Researcher: The target is a RelE/ParE family toxin from a Chloroflexota type II toxin-antitoxin system, and the binder is a nanobody.

Target: MAYRVELLRTAAKELERLPTEAKQAVRRAIAALADDPRPRGSRKLAGGHDYYRIRIGDDRVLYEVRARQVLVLLIAVGHRRDIYR

Starting nanobody: DVQLVESGGGLVQPGGSLRLSCAYSGSNGIFLRVDWYRQAPGKERELVAGISIGSSNYADSTNYADSVKGRFTISRDSAKNTVYLQMNSLKPEDTAVYYCNAIFVYDLGVNSYWGQGTQVTVSS

Here is the predicted structure of the unmutated complex.
């Protein structure tokens, strides 16, 4: 069972701004979410919704799993240093 | 700071209608969803309806508790930063304080905000 992966427009812009090697690593991890939306190392965020965060190198990917629509929605992509606050 | 203001509550007779509004302001983040919850005296707070932001390929997604399907409609006006809950065919069991809960993305995290609530009373 494969999930469809979609990006918010802002997440797509954030992904495109990553350096080439980081962008490729993040794209591979995003593609893998289609087959396993809750991989080992993913963390469900608090609040009772299906929001998740995964780490790929120095970058973080924030996403939502919408199981009824068989959809993974990428919400945000950012460098680790940018989330220091 | 995100601020949420609920409005539109009041006293209405059975079979009547009300429209609740949840206006949000002050956000530096990206809107993800609003849920309406309600809590009657002595009961747990329960989800009533929710609306989630869509993508370029998917429209906004809505969901409803079984007890309100067909009677309540949730909608969003992004130009006014407001989510509405249209409540038709109101019943005494709909009497509760209604709360909106909004979720935004900020600094690669999700942030949840609650309004103060608006009273809905359905009585003769």
């Amino acid at each position: 069972m494969a999930y469809r992966v979609e990006l918010l427009r802002t997440a797509a812009k954030e992904l495109e701004r990553l350096p080439t090697e980081a962008k490729q690593a993040v794209r591979r991890a995003i593609a893998a979410l289609a087959d396993d939306p809750r991989p080992r190392g993913s963390r469900k965020l608090a609040g009772g919704h299906d929001y998740y965060r995964i780490r790929i190198g120095d970058d973080r990917v924030l996403y939502e799993v919408r199981a009824r629509q068989v959809l993974v929605l990428l919400i945000a992509v950012g460098h680790r240093r940018d989330i220091y606050r | 700071d995100v601020q949420l203001v609920e409005s539109g509550g009041g006293l209405v007779q059975p079979g009547g209608s009300l429209r609740l509004s949840c206006a949000y302001s002050g956000s530096n983040g990206i809107f993800l969803r609003v849920d309406w919850y309600r809590q009657a005296p002595g009961k747990e707070r329960e989800l009533v309806a929710g609306i989630s932001i869509g993508s370029s390929n998917y429209a906004d997604s809505t969901n409803y508790a079984d007890s309100v399907k067909g009677r309540f409609t949730i909608s969003r006006d992004s130009a006014k930063n407001t989510v509405y809950l249209q409540m038709n065919s109101l019943k005494p069991e709909d009497t509760a304080v209604y709360y909106c809960n909004a979720i935004f993305v900020y600094d690669l995290g999700v942030n949840s905000y609650w309004g103060q609530g608006t009273q809905v009373t359905v009585s003769s």

How does it sit?

Modeller: All structures are computed, and whether a mutation helps, harms or preserves binding is likewise a calculation, not a measurement. Numbering is sequential along each chain, not an antibody scheme.

In CDR1, Ile30 touches target Thr10, Leu32 covers target Tyr51 and Ile75, and Arg33 and Asp35 meet target His49. CDR2 reaches target Arg4, Glu6, Arg66 and Leu71. CDR3 lays hydrophobic side chains across the target's sheet, including Tyr51, Leu62 and Ile75. Each round is compared with the parent sequence, the best so far.

Researcher: What do Ile30Pro, Leu108Glu and Gly109Leu do?

Modeller: Predicted affinity is essentially unchanged, so the parent sequence stays. Glu108 trades nonpolar contact with target Ala76, Val77 and Gly78 for salt bridges to Arg53, Arg60 and Arg80. Pro30 leaves target Thr10, Leu109 finds no lasting partner, and CDR1 lets go of His49. Gains and losses may cancel.

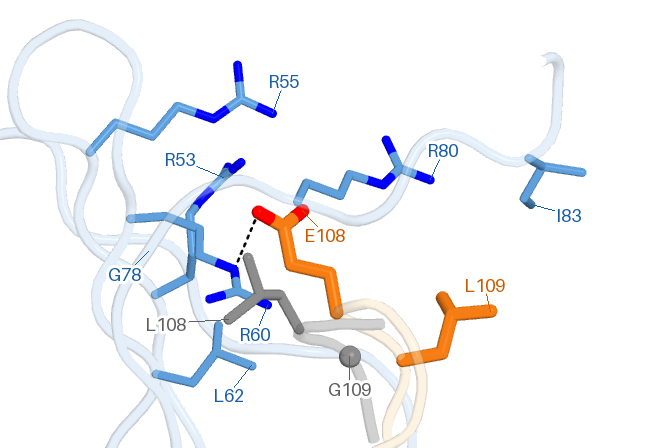
Leu108Glu and Gly109Leu near target Arg53, Arg60 and Arg80, with old side chains gray, new ones orange and target residues blue. Each close-up shows one of several predicted models, with close polar atoms joined by dashes; some don't hold up in repeat predictions, and the text doesn't count them.

Researcher: And Arg33Ile in CDR1?

Modeller: It brings a large predicted loss and is dropped. Arg33 rests against target His49, but with isoleucine the nanobody cannot be placed reliably. A short, branched side chain may lack the reach or polarity needed there.

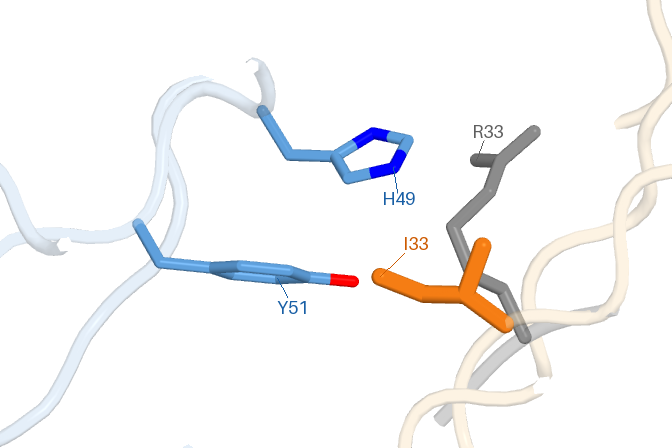
Arg33Ile near target His49 and Tyr51, with the variant laid onto the earlier pose.

Researcher: What about Tyr58Phe in CDR2?

Modeller: It is predicted to strengthen binding and enters the parent sequence. Losing the hydroxyl removes a hydrogen bond to target Arg4, but the ring keeps Glu6 and Leu71 and adds Leu73. A nonpolar ring plausibly suits those leucines better.

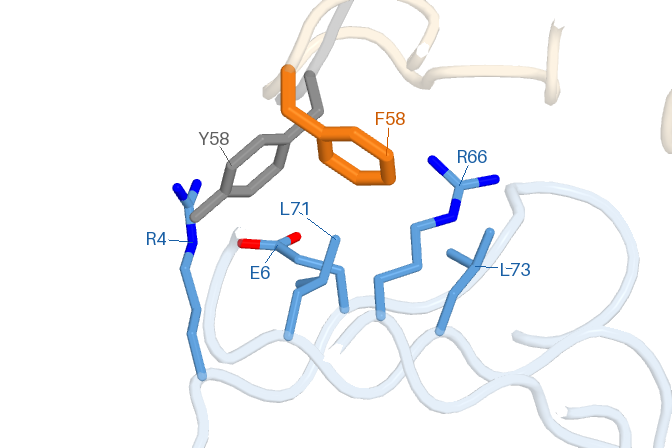
Tyr58Phe among target Arg4, Glu6, Leu71 and Leu73.

Researcher: How do Ile30Lys, Ile53Val and Gly54Ala fare?

Modeller: Predicted affinity increases, and all three are kept. Where isoleucine only touched target Thr10, Lys30 adds hydrogen bonds to Thr10 and the Ile75 backbone, plus a salt bridge to Glu14. Val53 keeps its backbone bond to target Arg66 and gains Leu8, which Ala54 only grazes. Binder Ser56 also bonds to target Glu6. The credit cannot be divided.

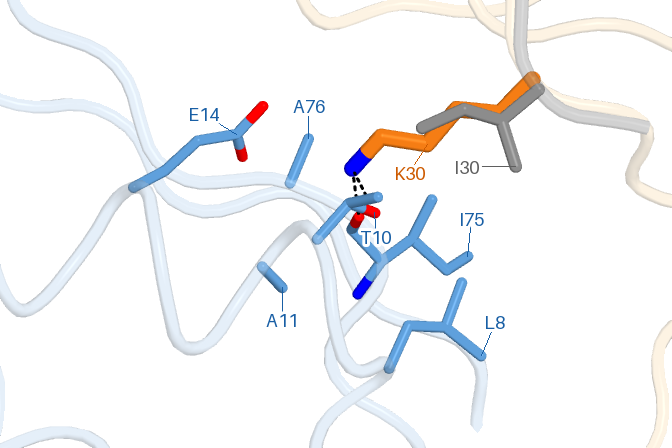
Ile30Lys beside target Thr10, Glu14 and Ile75.

Researcher: Next come Lys30Ile, Ser56His and Ile103Gln.

Modeller: They are expected to reduce affinity sharply and are discarded. Ile30 loses the lysine's polar bonds, and His56 swaps target Glu6 for Leu7 and Arg9. Gln103 hydrogen-bonds to target Tyr51 but leaves His49. Binder Arg33 gains a salt bridge to target Glu64 while nearing the like-charged Arg66. The new bonds apparently fail to compensate.

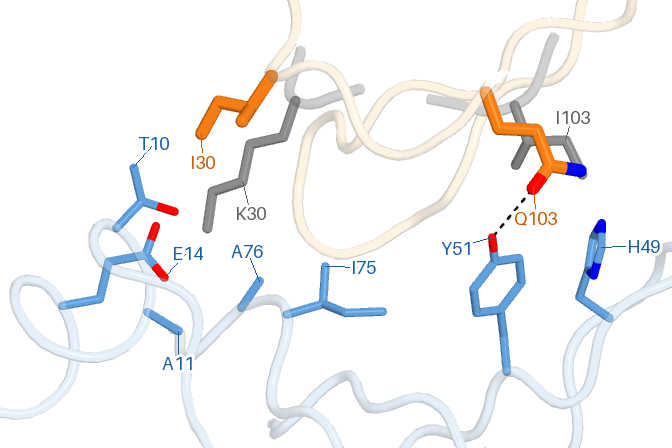
Lys30Ile and Ile103Gln with target Thr10, Glu14, His49 and Tyr51.

Researcher: Does Asp107Asn in CDR3 matter?

Modeller: Predicted binding holds level, and the parent sequence stands. Both residues merely brush target Arg53, so the charge seems to contribute little.

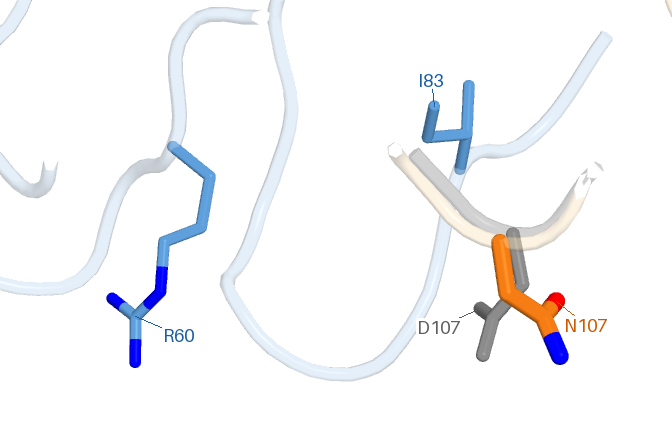
Asp107Asn near target Arg60 and Ile83.

Researcher: What follows from Lys30Leu, Asn57His and Phe58Gln?

Modeller: No clear change is predicted, and none is retained. Leu30 forfeits the lysine's bonds, and Gln58 keeps target Gln69 but loses Leu71. His57 hydrogen-bonds to target Arg4 instead of Glu6, while lying against both. That may compensate, though the contacts do not fully explain the tie.

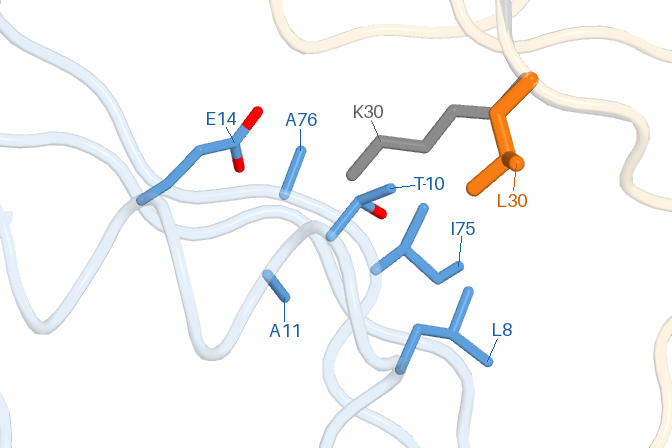
Lys30Leu near target Thr10, Glu14 and Ile75.

Researcher: And Gly29Phe, Ala54Gly and Gly109Asp?

Modeller: Expected affinity is about the same, leaving the parent sequence in place. Position 29 stays off the target, position 54 still skims target Leu8, and Asp109 forms no salt bridge. Binder Phe58 and Val105 regain contacts, while Ser56 loses its bonds to target Glu6.

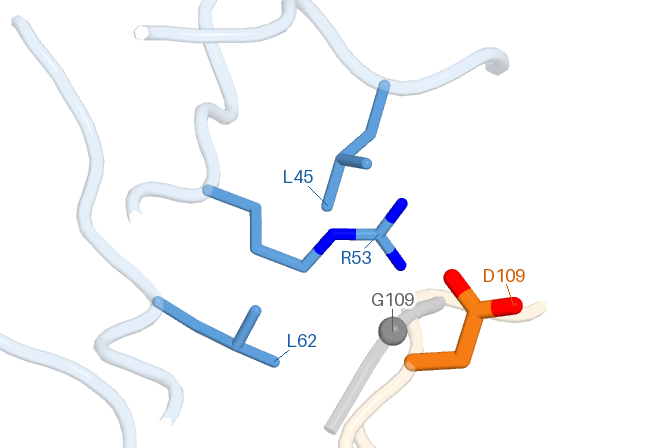
Gly109Asp near target Leu45, Arg53 and Leu62.

Researcher: What happens with Ser55Asn, Val105Thr and Asp107Ser?

Modeller: Predicted affinity decreases, so they are set aside. Asn55 remains peripheral, Thr105 shifts from target Leu62 to Ile75, and Ser107 settles against target Ile83. The cost may lie elsewhere, as binder Lys30 loses its salt bridge and Asn57 its bond to target Glu6.

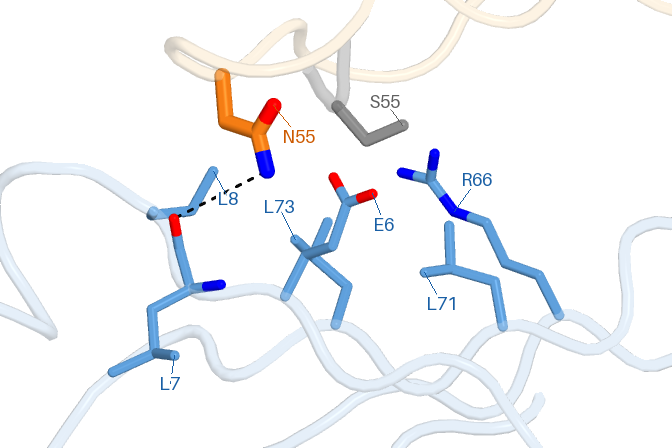
Ser55Asn near target Glu6, Leu8 and Leu73.

Researcher: How about Lys30Trp, Asn57Tyr and Ile103Met?

Modeller: The result is a large predicted loss, and the parent sequence remains. Trp30 touches target Thr10 without the lysine's polar bonds. Tyr57 bonds to target Arg4 instead of Glu6, and Met103 keeps target His49 but leaves Tyr51. No single cause is isolated.

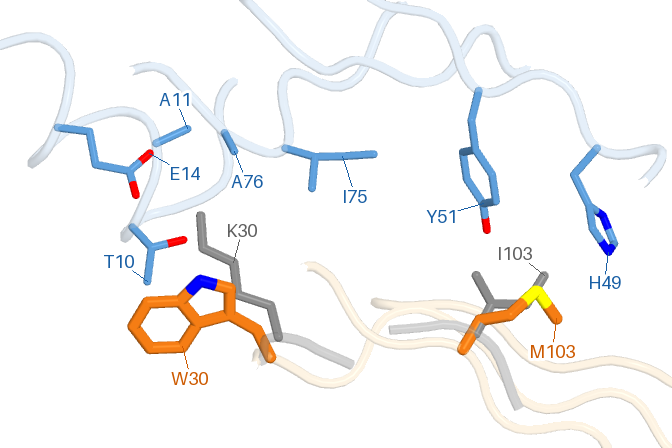
Lys30Trp and Ile103Met with target Thr10, Glu14, His49 and Tyr51.

Researcher: What does Ser55Glu do alone?

Modeller: It is predicted to weaken binding and is not kept. Serine hardly engages the target, whereas glutamate reaches Leu8 and the Arg9 backbone. However, binder Ser56 loses its backbone bond to target Glu6, and Phe58 leaves target Gln69. The larger residue may unsettle CDR2.

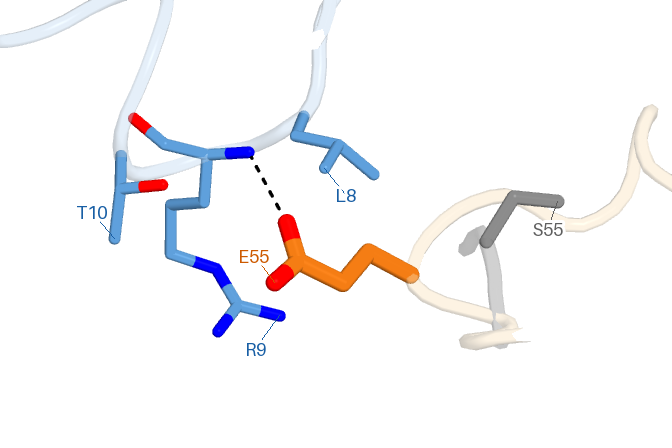
Ser55Glu near target Leu8, Arg9 and Thr10, with the old binder laid onto the new pose.

Researcher: Then Arg33Phe, Asp35Glu and Gly109Arg?

Modeller: Predicted affinity decreases steeply, and they are dropped. No dependable pose emerges, so new contacts cannot be read. Both CDR1 partners of target His49 change, and Arg109 could bring positive charge near target Arg53. Replacing Arg33 is a suspect, given the isoleucine result.

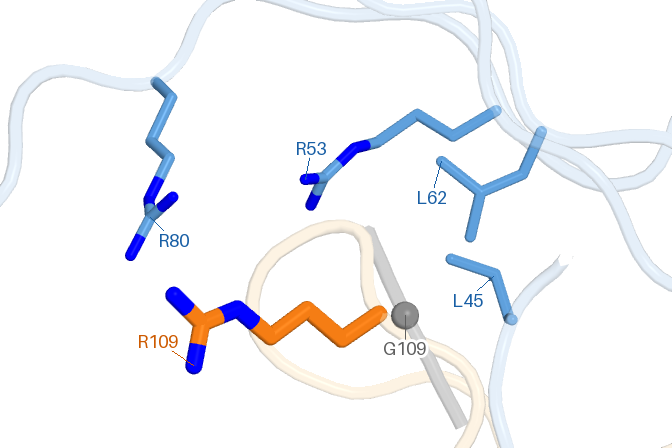
Gly109Arg near target Leu45, Arg53, Leu62 and Arg80.

Researcher: What of Ile103Lys, Val105Ala and Gly109Asp, all in CDR3?

Modeller: Together they are expected to enhance affinity, and they join the parent sequence. Lys103 keeps target His49 but releases Tyr51, and Ala105 draws back from target Leu62. Asp109 now forms a salt bridge with target Arg53. It made none earlier, so its role may depend on its neighbours.

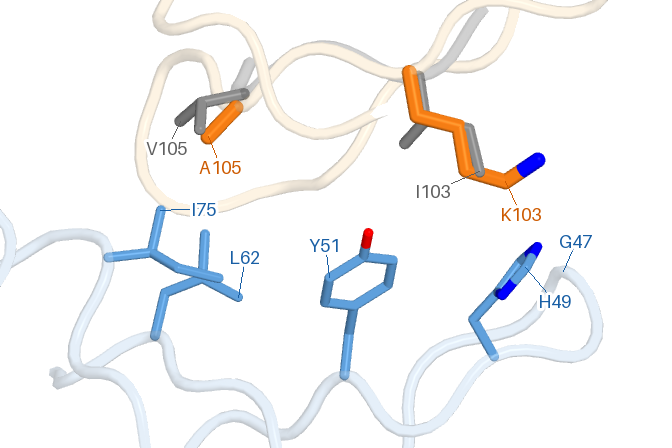
Ile103Lys and Val105Ala near target His49, Tyr51, Leu62 and Ile75.

Researcher: How do Lys30Arg, Asn57Gly and Lys103Asn compare?

Modeller: They give a predicted loss and are left out. Arg30 reproduces the lysine's contacts, but Gly57 gives up light contact with target Arg4 and Glu6, and the shorter Asn103 scarcely reaches target His49. Those two are the likelier causes.

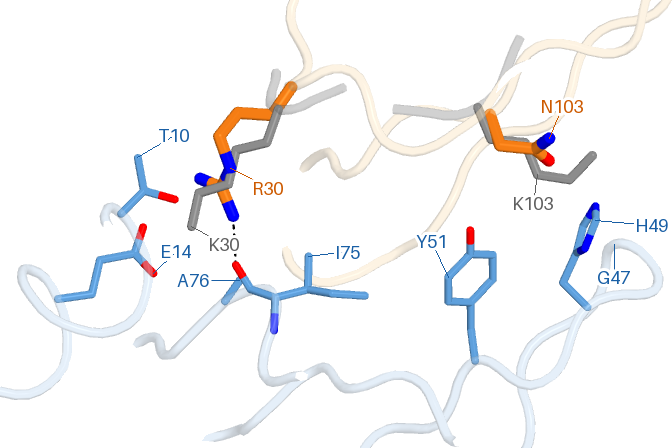
Lys30Arg and Lys103Asn with target Thr10, Glu14 and His49.

Researcher: And Leu32Ile, Ser55Tyr and Phe58Trp?

Modeller: This set is predicted to weaken binding greatly, so the parent sequence holds. Ile32 preserves the leucine's contacts. Tyr55 moves onto target Glu6, Leu71 and Leu73, while Trp58 comes off the target. Binder Val53 and Ser56 lose their backbone bonds, suggesting that the bulky rings crowd CDR2.

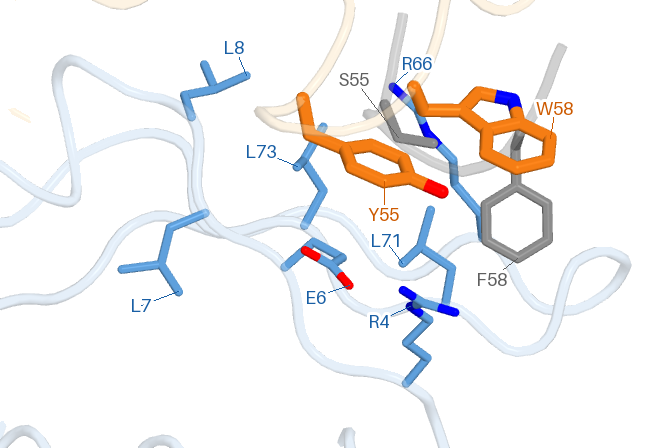
Ser55Tyr and Phe58Trp near target Glu6, Leu71 and Leu73.

Researcher: What about Asn57Asp, Phe58His and Val110Tyr?

Modeller: Expected affinity falls sharply, and none is adopted. The pose is too uncertain to show new contacts. Asp57 might repel target Glu6, His58 is more polar beside target Leu71, and tyrosine may not fit where Val110 nestles among target Leu45, Tyr51 and Leu62.

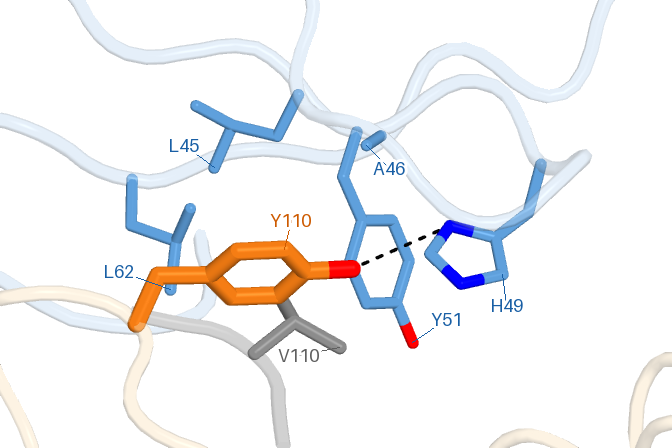
Val110Tyr among target Leu45, Tyr51 and Leu62.

Researcher: What do Ser52Asn, Ala54Gly and Asp107Asn do?

Modeller: They produce a predicted gain and are carried forward. Ser52 only grazes target Arg66, whereas Asn52 hydrogen-bonds to both Glu64 and Arg66, its amide able to donate and accept. Gly54 still skims target Leu8, and Asn107 gains target Tyr84. Those two mutations appeared in neutral rounds, which points toward Asn52 without isolating it.

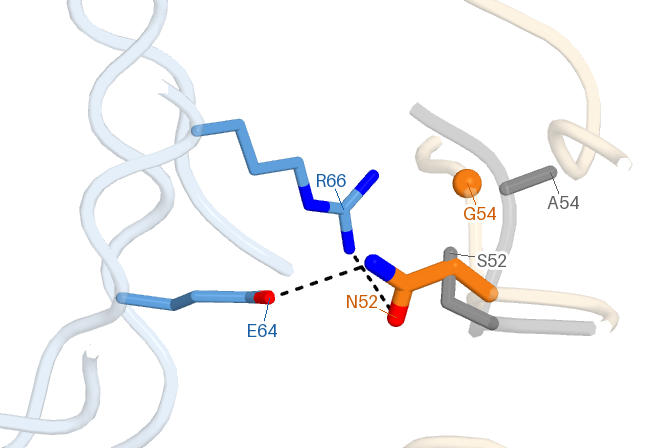
Ser52Asn and Ala54Gly near target Glu64 and Arg66.

Researcher: Which design is best overall?

Modeller: That one, with a confidently modelled interface and much stronger predicted binding than the start. It carries Ile30Lys, Ser52Asn, Ile53Val, Tyr58Phe, Ile103Lys, Val105Ala, Asp107Asn and Gly109Asp.

Final nanobody: DVQLVESGGGLVQPGGSLRLSCAYSGSNGKFLRVDWYRQAPGKERELVAGINVGSSNFADSTNYADSVKGRFTISRDSAKNTVYLQMNSLKPEDTAVYYCNAKFAYNLDVNSYWGQGTQVTVSS

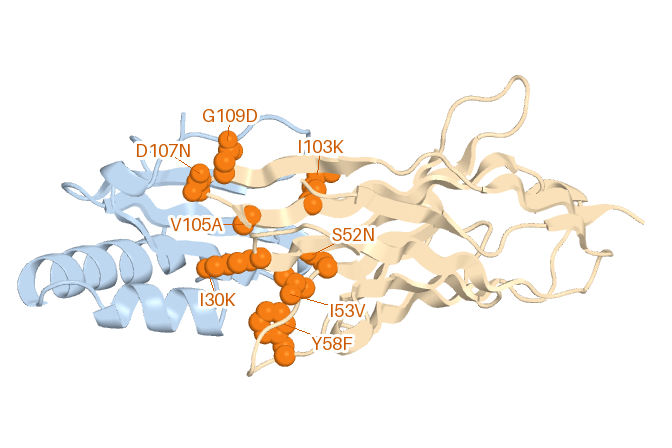
The final complex, with the target pale blue, the binder pale orange and side chains that differ from the start as orange spheres.

Researcher: What does this target want from a binder?

Modeller: The predictions favor a hydrophobic centre with polar partners around it. Binder Leu32, Leu108 and Val110 cover the target's surface around Tyr51, Leu62, Ile75 and Val77, while Phe58 suits target Leu71. Binder Arg33 and Lys103 offer long side chains to target His49. Around these, Lys30 pairs with target Glu14, Asp109 with target Arg53, Asn52 with target Glu64 and Arg66, and Asn57 with target Glu6. Most were never varied alone, so their individual worth is uncertain.

The predictions disfavor replacing Arg33 with a hydrophobic residue or enlarging Ser55. More tentatively, they argue against tryptophan at binder position 58 and tyrosine at 110, and against new contacts that come at the expense of CDR2's backbone hydrogen bonds.